Designing a minibinder against the archaeal DNA/RNA-binding protein Alba

The starting design was a 75-residue minibinder with this sequence: DKKNSMEIEVYEEEKKDENGNSEEEIVVKMKVGGKVYKFKLLILEDESEEEIKEIKRAMREGAKEFAERILKKLQ

Its target was Alba: MDVEHAKKEKVSKNSENTVFVGNKPLMSYVTSTVMQLKTVPEVTIKARGKFISKAVDITEVIRKRFLKEQIPEIKEIKIGTEEYSQDSRQIKVSTIDIILANRA

Predicted structure:
């Protein structure tokens, strides 16, 4: 019995408002995220695997080091798993999406 | 290409709060796509001069990345 269920895609609508966390300095991501929030109502900080803790760090810096300006709210935190093929092998990696939004 | 350029300034600024206490901030000011963007970050008392220098470099990099996204959308 090897029937796979078709999975419904539950994905953010586009990646234009997404900051993908990687090896750059933490404050680079903080700055980019804050700048984007000046132009769009929501930004998603997305990270995989070892970078998940860094995504949390970025979020906490944003929340704690703003001066008198609008501090964005954490609208949602989603965790999950992404699977992809690389060199004919299936790879699974943990993910986090942190959705930051300007307060209404 | 003057209107398609970016200008990024990262500098330190001292500010007095309501009680007259000094607060030091890093300011990022960016001009791109005909608009001005500003972001301010409080400098913590336990941050050394070297740490602040590294923070400023990282903030400039993040601002540049955002500005490049803006310019690509404007084409």
């Amino acid at each position: 019995m090897d029937v796979e269920h078709a999975k419904k895609e539950k994905v953010s609508k586009n990646s234009e408002n997404t900051v993908f966390v990687g090896n750059k300095p933490l404050m680079s991501y903080v700055t980019s995220t804050v700048m984007q929030l000046k132009t769009v109502p929501e930004v998603t900080i997305k990270a995989r695997g070892k970078f998940i803790s860094k995504a949390v760090d970025i979020t906490e810096v944003i929340r704690k080091r703003f001066l008198k300006e609008q501090i964005p709210e954490i609208k949602e935190i989603k965790i999950g798993t992404e699977e992809y093929s690389q060199d004919s092998r299936q790879i699974k990696v943990s993910t986090i999406d942190i959705i930051l939004a300007n307060r209404a | 290409d003057k209107k398609n350029s970016m200008e990024i300034e990262v500098y330190e600024e001292e500010k007095k709060d309501e009680n007259g206490n000094s607060e030091e901030e890093i300011v990022v000011k960016m001009k791109v796509g005909g608009k001005v963007y500003k972001f301010k970050l409080l400098i913590l008392e336990d941050e050394s001069e070297e740490e602040i220098k590294e923070i400023k470099r990282a903030m400039r990099e993040g601002a540049k990345e955002f500005a490049e996204r803006i310019l690509k959308k404007l084409q």

All structures and binding outcomes described here were computed, not measured.

The binder sat against Alba mainly through its third strand and its helix. On the strand, Phe39 lay against target Thr31, Val34, Met35 and Phe66, Leu41 met target Met27 and Arg65, and the Leu42 backbone hydrogen-bonded to that arginine. On the helix, Ala58 and Gly62 faced target Ser28, while binder Phe66 covered target Met35, Gln36 and Thr39. Salt bridges joined binder Glu47 to target Arg65 and binder Glu65 to target Lys24.

Each variant was built on and compared with the template, meaning the best design up to that point. All replacements were in the binder.

1. The p.Val36Leu replacement made no appreciable difference to predicted complex formation. Neither side chain at this third-strand position kept contact with Alba, so the slightly larger hydrophobic group presumably had nothing to add to the interface. The template kept valine.

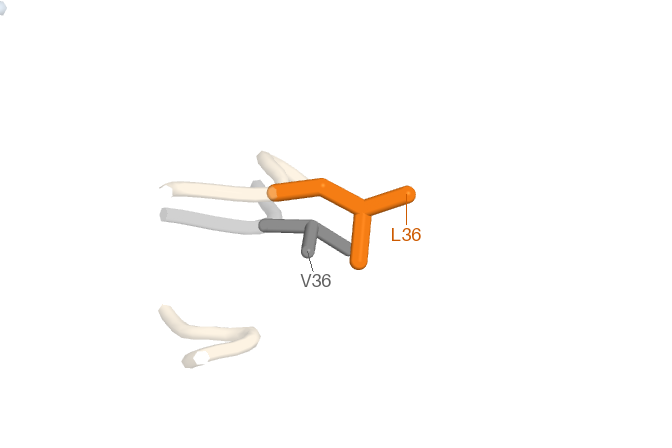
The site of p.Val36Leu, with the old side chain gray and the new one orange; target residues, blue in close-ups, are too distant to appear here. In every panel, a dashed line is a polar contact in that particular model; the discussion ignores those that don't recur across predictions.

2. The variant with p.Glu23Ile and p.Gly62His was predicted to bind far less strongly and was dropped. It could not be placed reliably on Alba. In the template, Glu23 on the second strand had no lasting target contact, whereas the Gly62 backbone hydrogen-bonded to target Ser28. Glycine allows a helix to approach closely, so a histidine ring may have crowded the site, although that replacement was not tested alone.

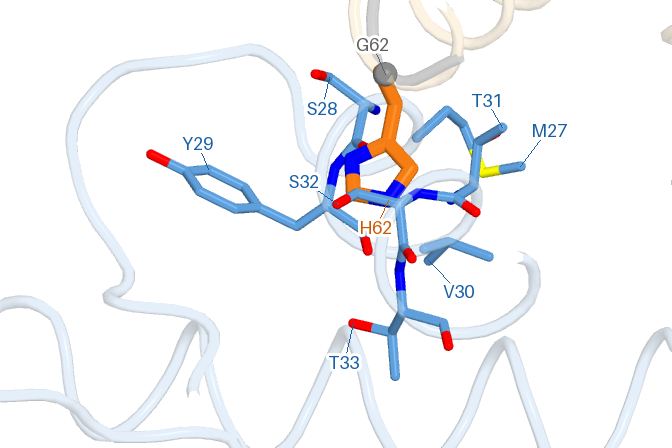
p.Gly62His, with the variant superimposed on the template's pose, near target Met27, Ser28, Thr31 and Ser32.

3. With p.Leu42Phe and p.Ala58Glu, the design was expected to bind more tightly, and it became the template. Phe42 paired backbone to backbone with target Arg65 and rested against that residue and target Leu67. Glu58 retained alanine's contacts with target Pro25 and Met27, and its backbone bonded to target Ser28 as Gly62 lost that bond. Binder Met30 and Tyr37 also reached target Met35, while Leu41 left target Met27. Fuller packing along the strand and a resettled helix could both have contributed.

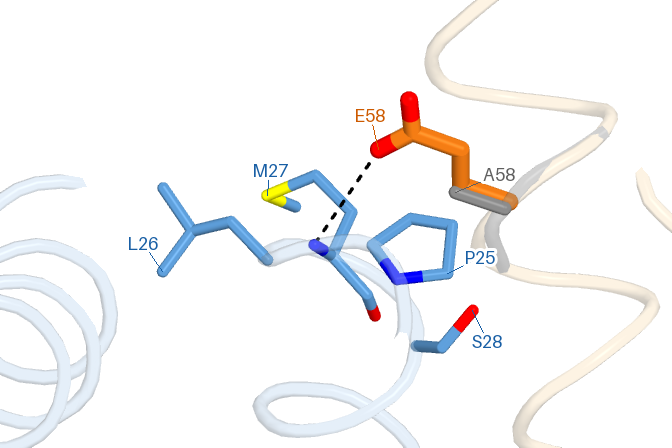
p.Ala58Glu beside target Pro25, Leu26, Met27 and Ser28.

4. The computed consequence of p.Lys73Arg was negligible, and lysine stayed. This helix position grazed target Glu16 before and after, and arginine added only a glancing approach to target Thr39. Exchanging one positive side chain for another at the rim apparently mattered little.

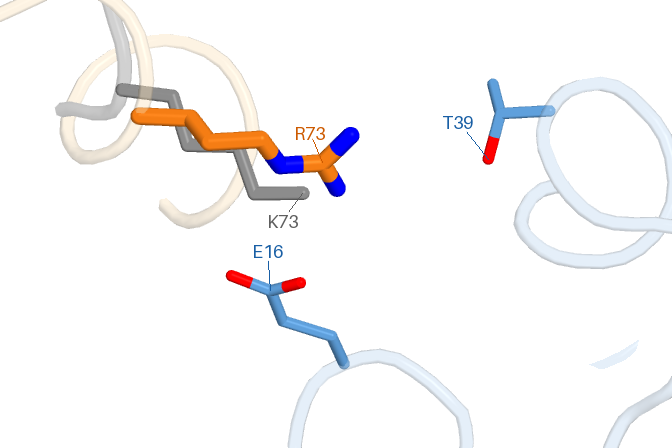
p.Lys73Arg with target Glu16 and Thr39.

5. The variant carrying p.Glu47Lys and p.Glu61Tyr bound less strongly in the prediction and was set aside. In the binder's loop, Lys47 put a positive charge beside target Arg65, where there had been a salt bridge. On the helix, Tyr61 lay against target Lys24, Pro25 and Ser28, whereas glutamate had only brushed the serine. Binder Leu41 also lost contact with target Phe66. The charge reversal plausibly outweighed the added packing, but the effects were not separated.

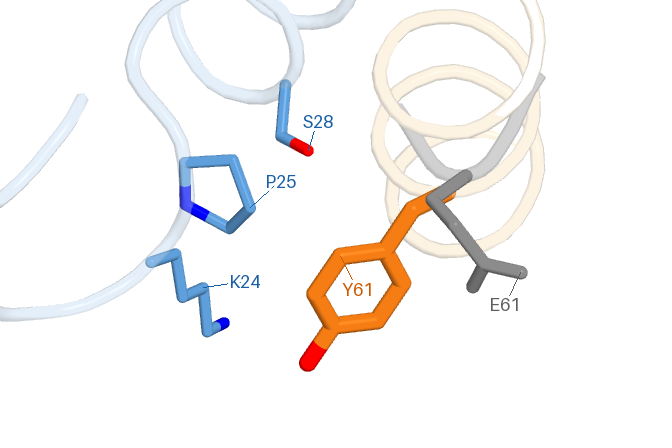
p.Glu61Tyr next to target Lys24, Pro25 and Ser28.

6. Combining p.Glu58Tyr, p.Gly62Leu and p.Phe66Met was expected to give much looser binding than the template, which was retained. No dependable pose emerged. All three positions had faced Alba from the helix: Glu58 at target Pro25 and Met27, Gly62 near target Ser28, Thr31 and Ser32, and Phe66 over target Met35. Extra bulk at the first two may have held the helix away, and losing the aromatic ring may have cost packing.

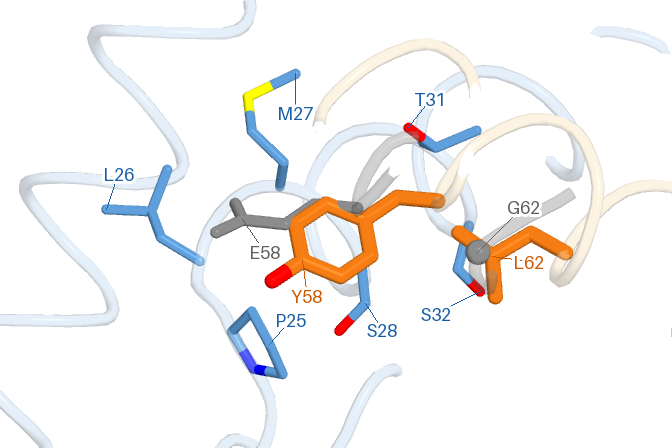
p.Glu58Tyr and p.Gly62Leu among target Pro25, Met27, Ser28, Thr31 and Ser32.

7. The pair p.Phe39Tyr and p.Leu41Lys brought a large predicted loss in complex formation and was not kept. The variant had no reliable placement. In the template, Phe39 had occupied the patch around target Val34 and Met35, and Leu41 had leaned on target Arg65 and Phe66. Lysine would bring positive charge toward that arginine, and the tyrosine hydroxyl might not have fitted. Either could have been responsible.

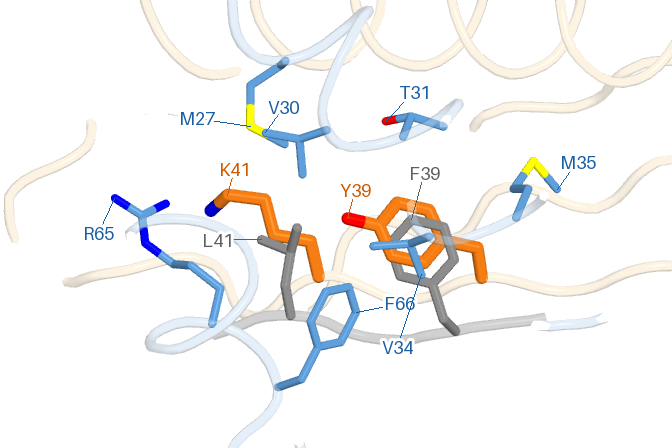
p.Phe39Tyr and p.Leu41Lys with target Val34, Met35, Arg65 and Phe66.

8. The variant with p.Tyr37Trp, p.Lys38Trp and p.Met59Thr was predicted to bind less strongly, so the template stood. On the strand, the tryptophans merely preserved existing contacts around target Lys38. On the helix, Met59 had packed against target Met27, which the shorter threonine scarcely reached. Other contacts were traded, with binder Leu41 moving from target Arg65 to Met27 and binder Val28 leaving target Met35. Reduced hydrophobic contact at position 59 was one possible cause.

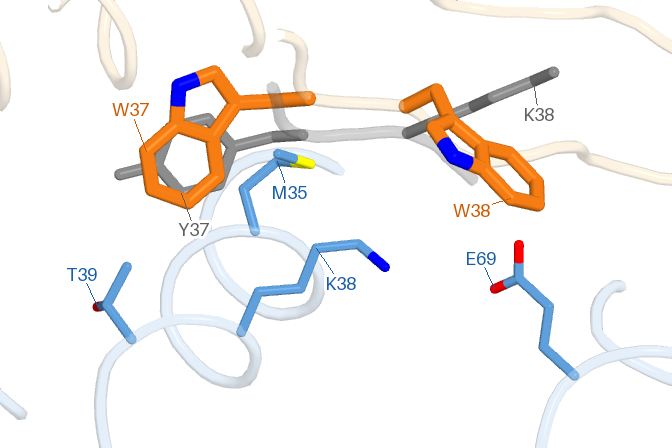
p.Tyr37Trp and p.Lys38Trp beside target Met35, Lys38 and Thr39.

9. The p.Phe39Glu variant was expected to bind more tightly than the template and took its place. Glutamate gave up the ring's contact with target Thr31 but still lay against target Val34, Met35 and Phe66, and it formed a salt bridge with target Lys38. Binder Lys40 gained backbone pairing with target Leu67, which binder Glu25 now touched as well. The glutamate's methylene groups apparently preserved enough packing while its charge found a partner at the patch's edge.

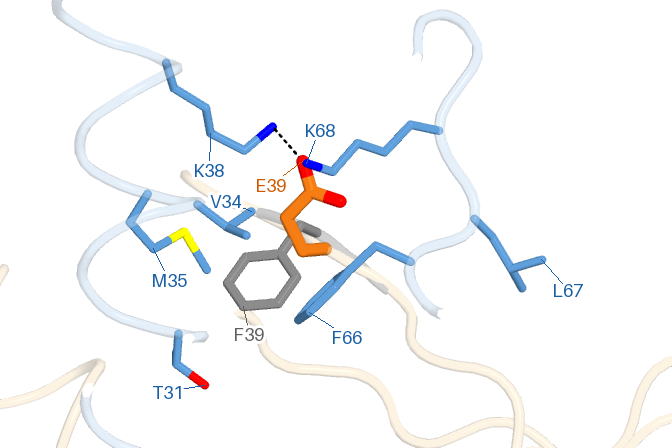
p.Phe39Glu amid target Val34, Met35, Lys38, Phe66 and Leu67.

10. For p.Lys40Ile, p.Gly62Ser and p.Phe66Met together, the computed result was a large loss, and none was carried forward. No trustworthy pose was found. Lys40 had paired with target Leu67, Gly62 had sat near target Ser28, and binder Phe66 had covered target Met35. Even serine may have been too large at position 62, but the methionine replacement was also shared with variant 6, so the cause remained open.

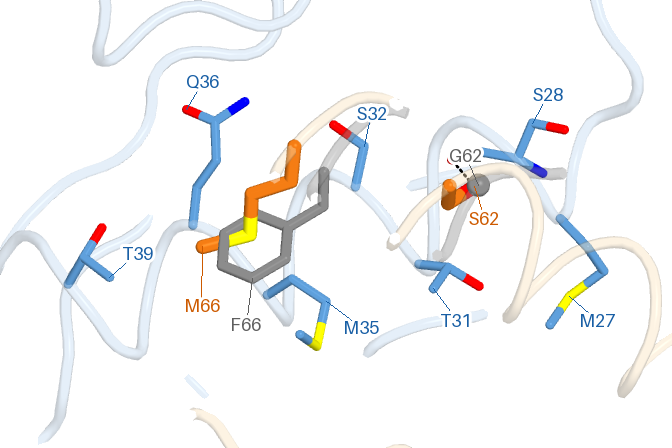
p.Gly62Ser and p.Phe66Met facing target Ser28, Ser32, Met35 and Gln36.

11. The variant with p.Lys38Ile, p.Lys40Leu and p.Leu41Phe was predicted to bind more strongly and became the template. The pose shifted, and the strand residues changed partners. Ile38 settled against target Met35 and Lys38. Leu40 took the patch of target Val34, Met35 and Phe66, as Glu39 withdrew from the first two. Phe41 paired with the backbone of target Leu67, Phe42 reached target Met27 and Phe66, and Ile43 paired with target Arg65. The strand seemed to have slid by about one residue, giving a better match of hydrophobic surfaces, though no single replacement could be credited.

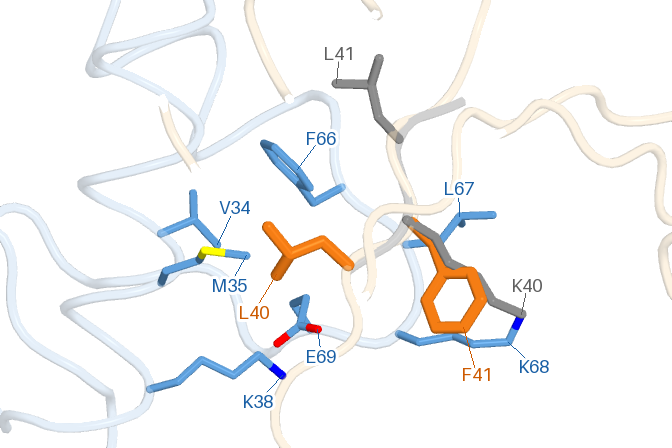
p.Lys40Leu and p.Leu41Phe with target Val34, Met35, Phe66, Leu67 and Lys68.

12. With p.Glu49Asp, p.Arg69Asn and p.Lys73Arg, the design was expected to bind about as well as the template, which stayed. Of these helix positions, 49 had no stable contact and 73 only skimmed target Glu16. Asn69 lost arginine's faint contact with target Ser32 and Gln36, which had presumably contributed little.

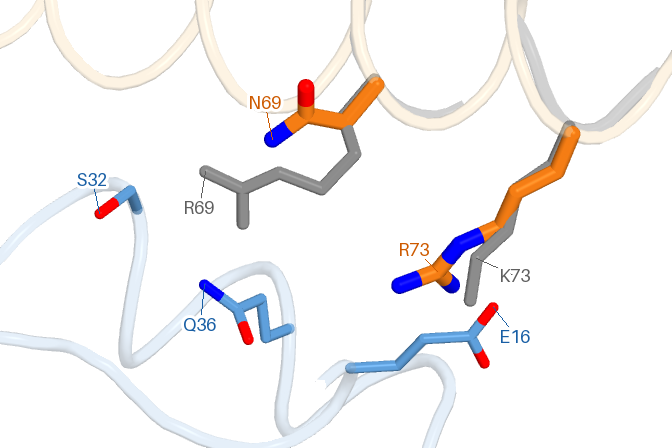
p.Lys73Arg and p.Arg69Asn with target Glu16, Ser32 and Gln36.

13. The predicted consequence of p.Phe41Met, p.Ile43Thr and p.Met59Glu was a large loss, and the variant was discarded. Its position on Alba was uncertain. In the template, Phe41 and Ile43 had held the strand along target Arg65 to Lys68, and Met59 had nestled against target Met27, Thr31 and Phe66. A charge in that largely nonpolar site was likely costly, and the smaller strand side chains may have added to the loss.

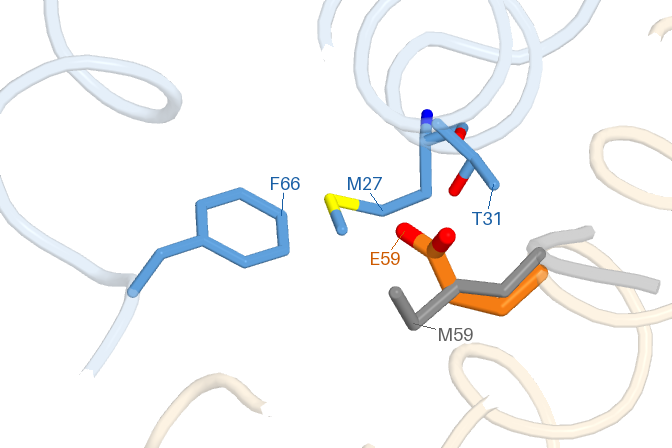
p.Met59Glu, with the variant superimposed on the template's pose, near target Met27, Thr31 and Phe66.

14. The variant with p.Tyr11Glu, p.Val32Ile and p.Glu61Ala bound about as strongly in the prediction and was not adopted. Positions 11 and 32, on the first and second strands, made no persistent target contact. Ala61 gave up a hydrogen bond to target Ser28, suggesting that this bond was dispensable.

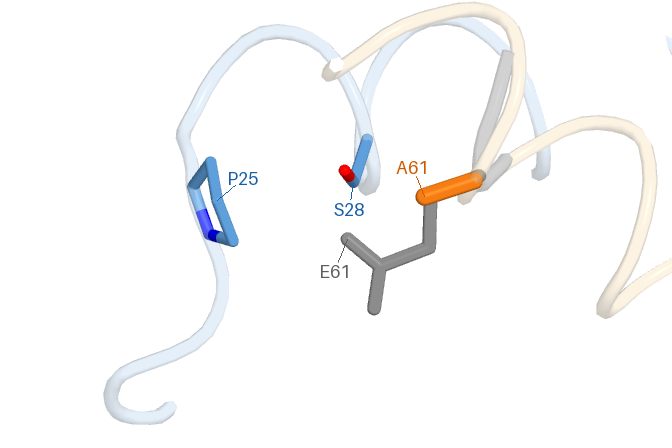
p.Glu61Ala near target Pro25 and Ser28.

15. The p.Glu58Val variant was expected to bind far less tightly than the template, so glutamate remained. Valine still touched target Pro25, Met27 and Ser28, but the hydrogen bonds to that serine from its own backbone and from binder Glu61 were absent. Binder Met59 also left target Thr31. Valine branches close to the backbone and suits helices less well than alanine or glutamate, so it may have disturbed how the helix sat. The lost contacts alone hardly explained so large an effect.

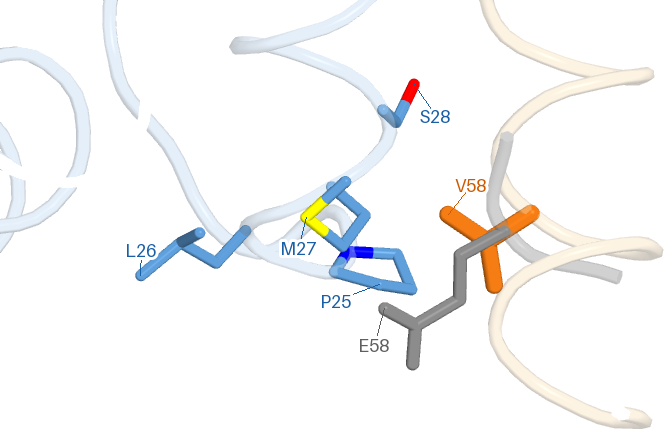
p.Glu58Val beside target Pro25, Leu26, Met27 and Ser28.

16. The p.Glu23Arg replacement left computed complex formation essentially unchanged and was not retained. Both side chains merely brushed target Leu67 from the second strand, so the charge reversal probably had no partner to act on. Elsewhere, binder Arg69 gained a bond to the backbone of target Glu16, while Ile43 lost contact with target Phe66.

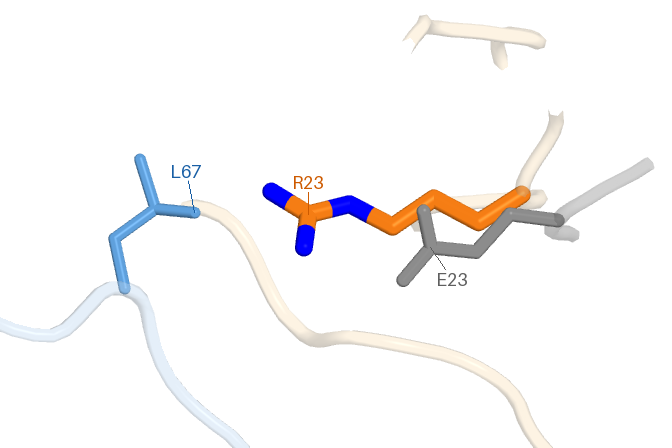
p.Glu23Arg near target Leu67.

17. The variant with p.Ser48Thr, p.Glu49Asp and p.Lys53Glu was predicted to bind about as strongly, leaving the template unchanged. These loop and helix positions had no sustained contact with Alba before or after, which likely explained their tolerance.

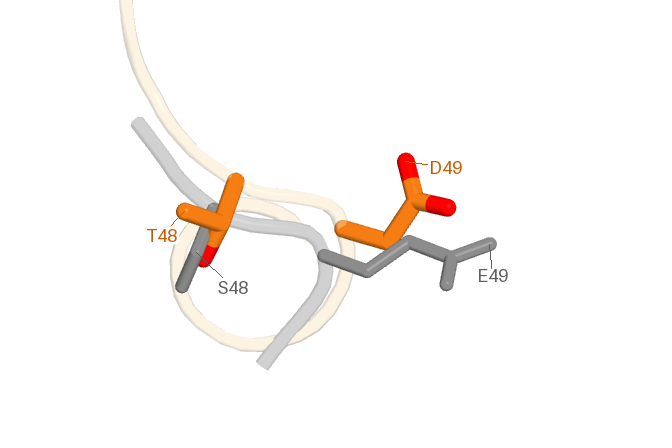
p.Ser48Thr and p.Glu49Asp, with no target residue near enough to be drawn.

18. The p.Phe42Tyr variant was expected to bind much less tightly than the template and was rejected. Phe42 had rested against target Met27, Arg65 and Phe66. With tyrosine the pose shifted: the residue left target Met27 and paired with the backbone of target Arg65, while binder Ile38 lost its packing and Leu40 left target Val34. This resembled the strand's earlier alignment. The hydroxyl may have been unwelcome in the nonpolar site, displacing the strand as a whole.

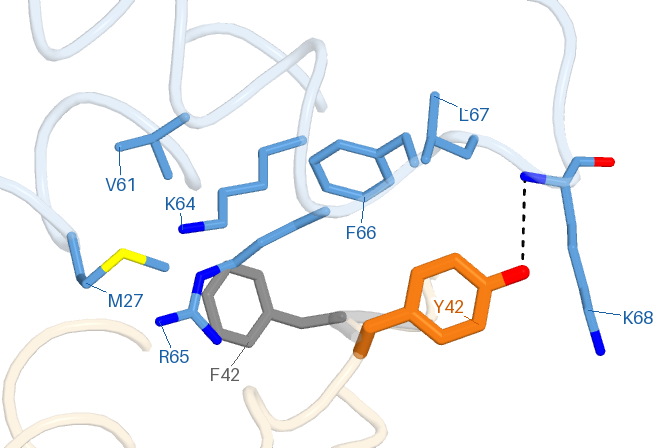
p.Phe42Tyr among target Met27, Arg65, Phe66 and Leu67.

The best design overall was variant 11: DKKNSMEIEVYEEEKKDENGNSEEEIVVKMKVGGKVYIELFFILEDESEEEIKEIKREMREGAKEFAERILKKLQ

It carried p.Lys38Ile, p.Phe39Glu, p.Lys40Leu, p.Leu41Phe, p.Leu42Phe and p.Ala58Glu. Its interface was modelled with confidence, and its predicted binding was far better than that of the starting design.

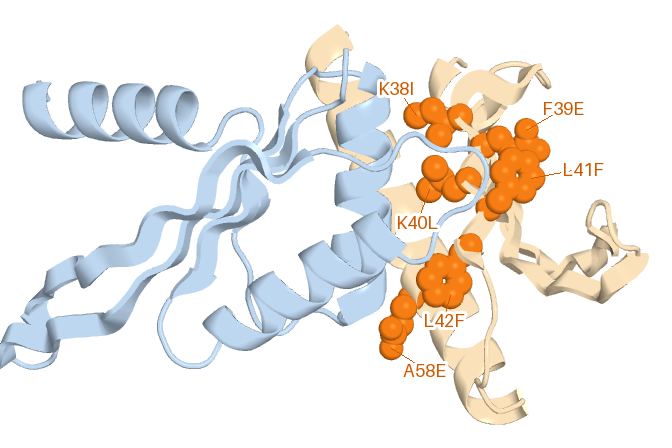
The whole final complex, with Alba pale blue, the binder pale orange and side chains that differ from the start as orange spheres.

Against Alba, the predictions favored a strand that paired its backbone with target Arg65 and Leu67, here through binder Ile43 and Phe41. They favored hydrophobic side chains along it: aliphatic ones at 38 and 40 over target Met35, and phenylalanine rather than tyrosine at 42 against target Met27 and Phe66. Glutamate at 39 helped beside target Lys38, though this was isolated only before the strand shifted.

On the helix, they favored glutamate over valine at 58. Combined replacements suggested, less firmly, keeping methionine at 59, glycine at 62 and phenylalanine at 66. Acidic binder residues complemented Alba's positive charges, with Glu45 and Glu47 at target Arg65 and Glu65 at target Lys24. The changes to avoid, judging by variants that each held several replacements, were added bulk at 62, polar side chains at 59 and positive charge near target Arg65. Replacements away from the interface made little predicted difference.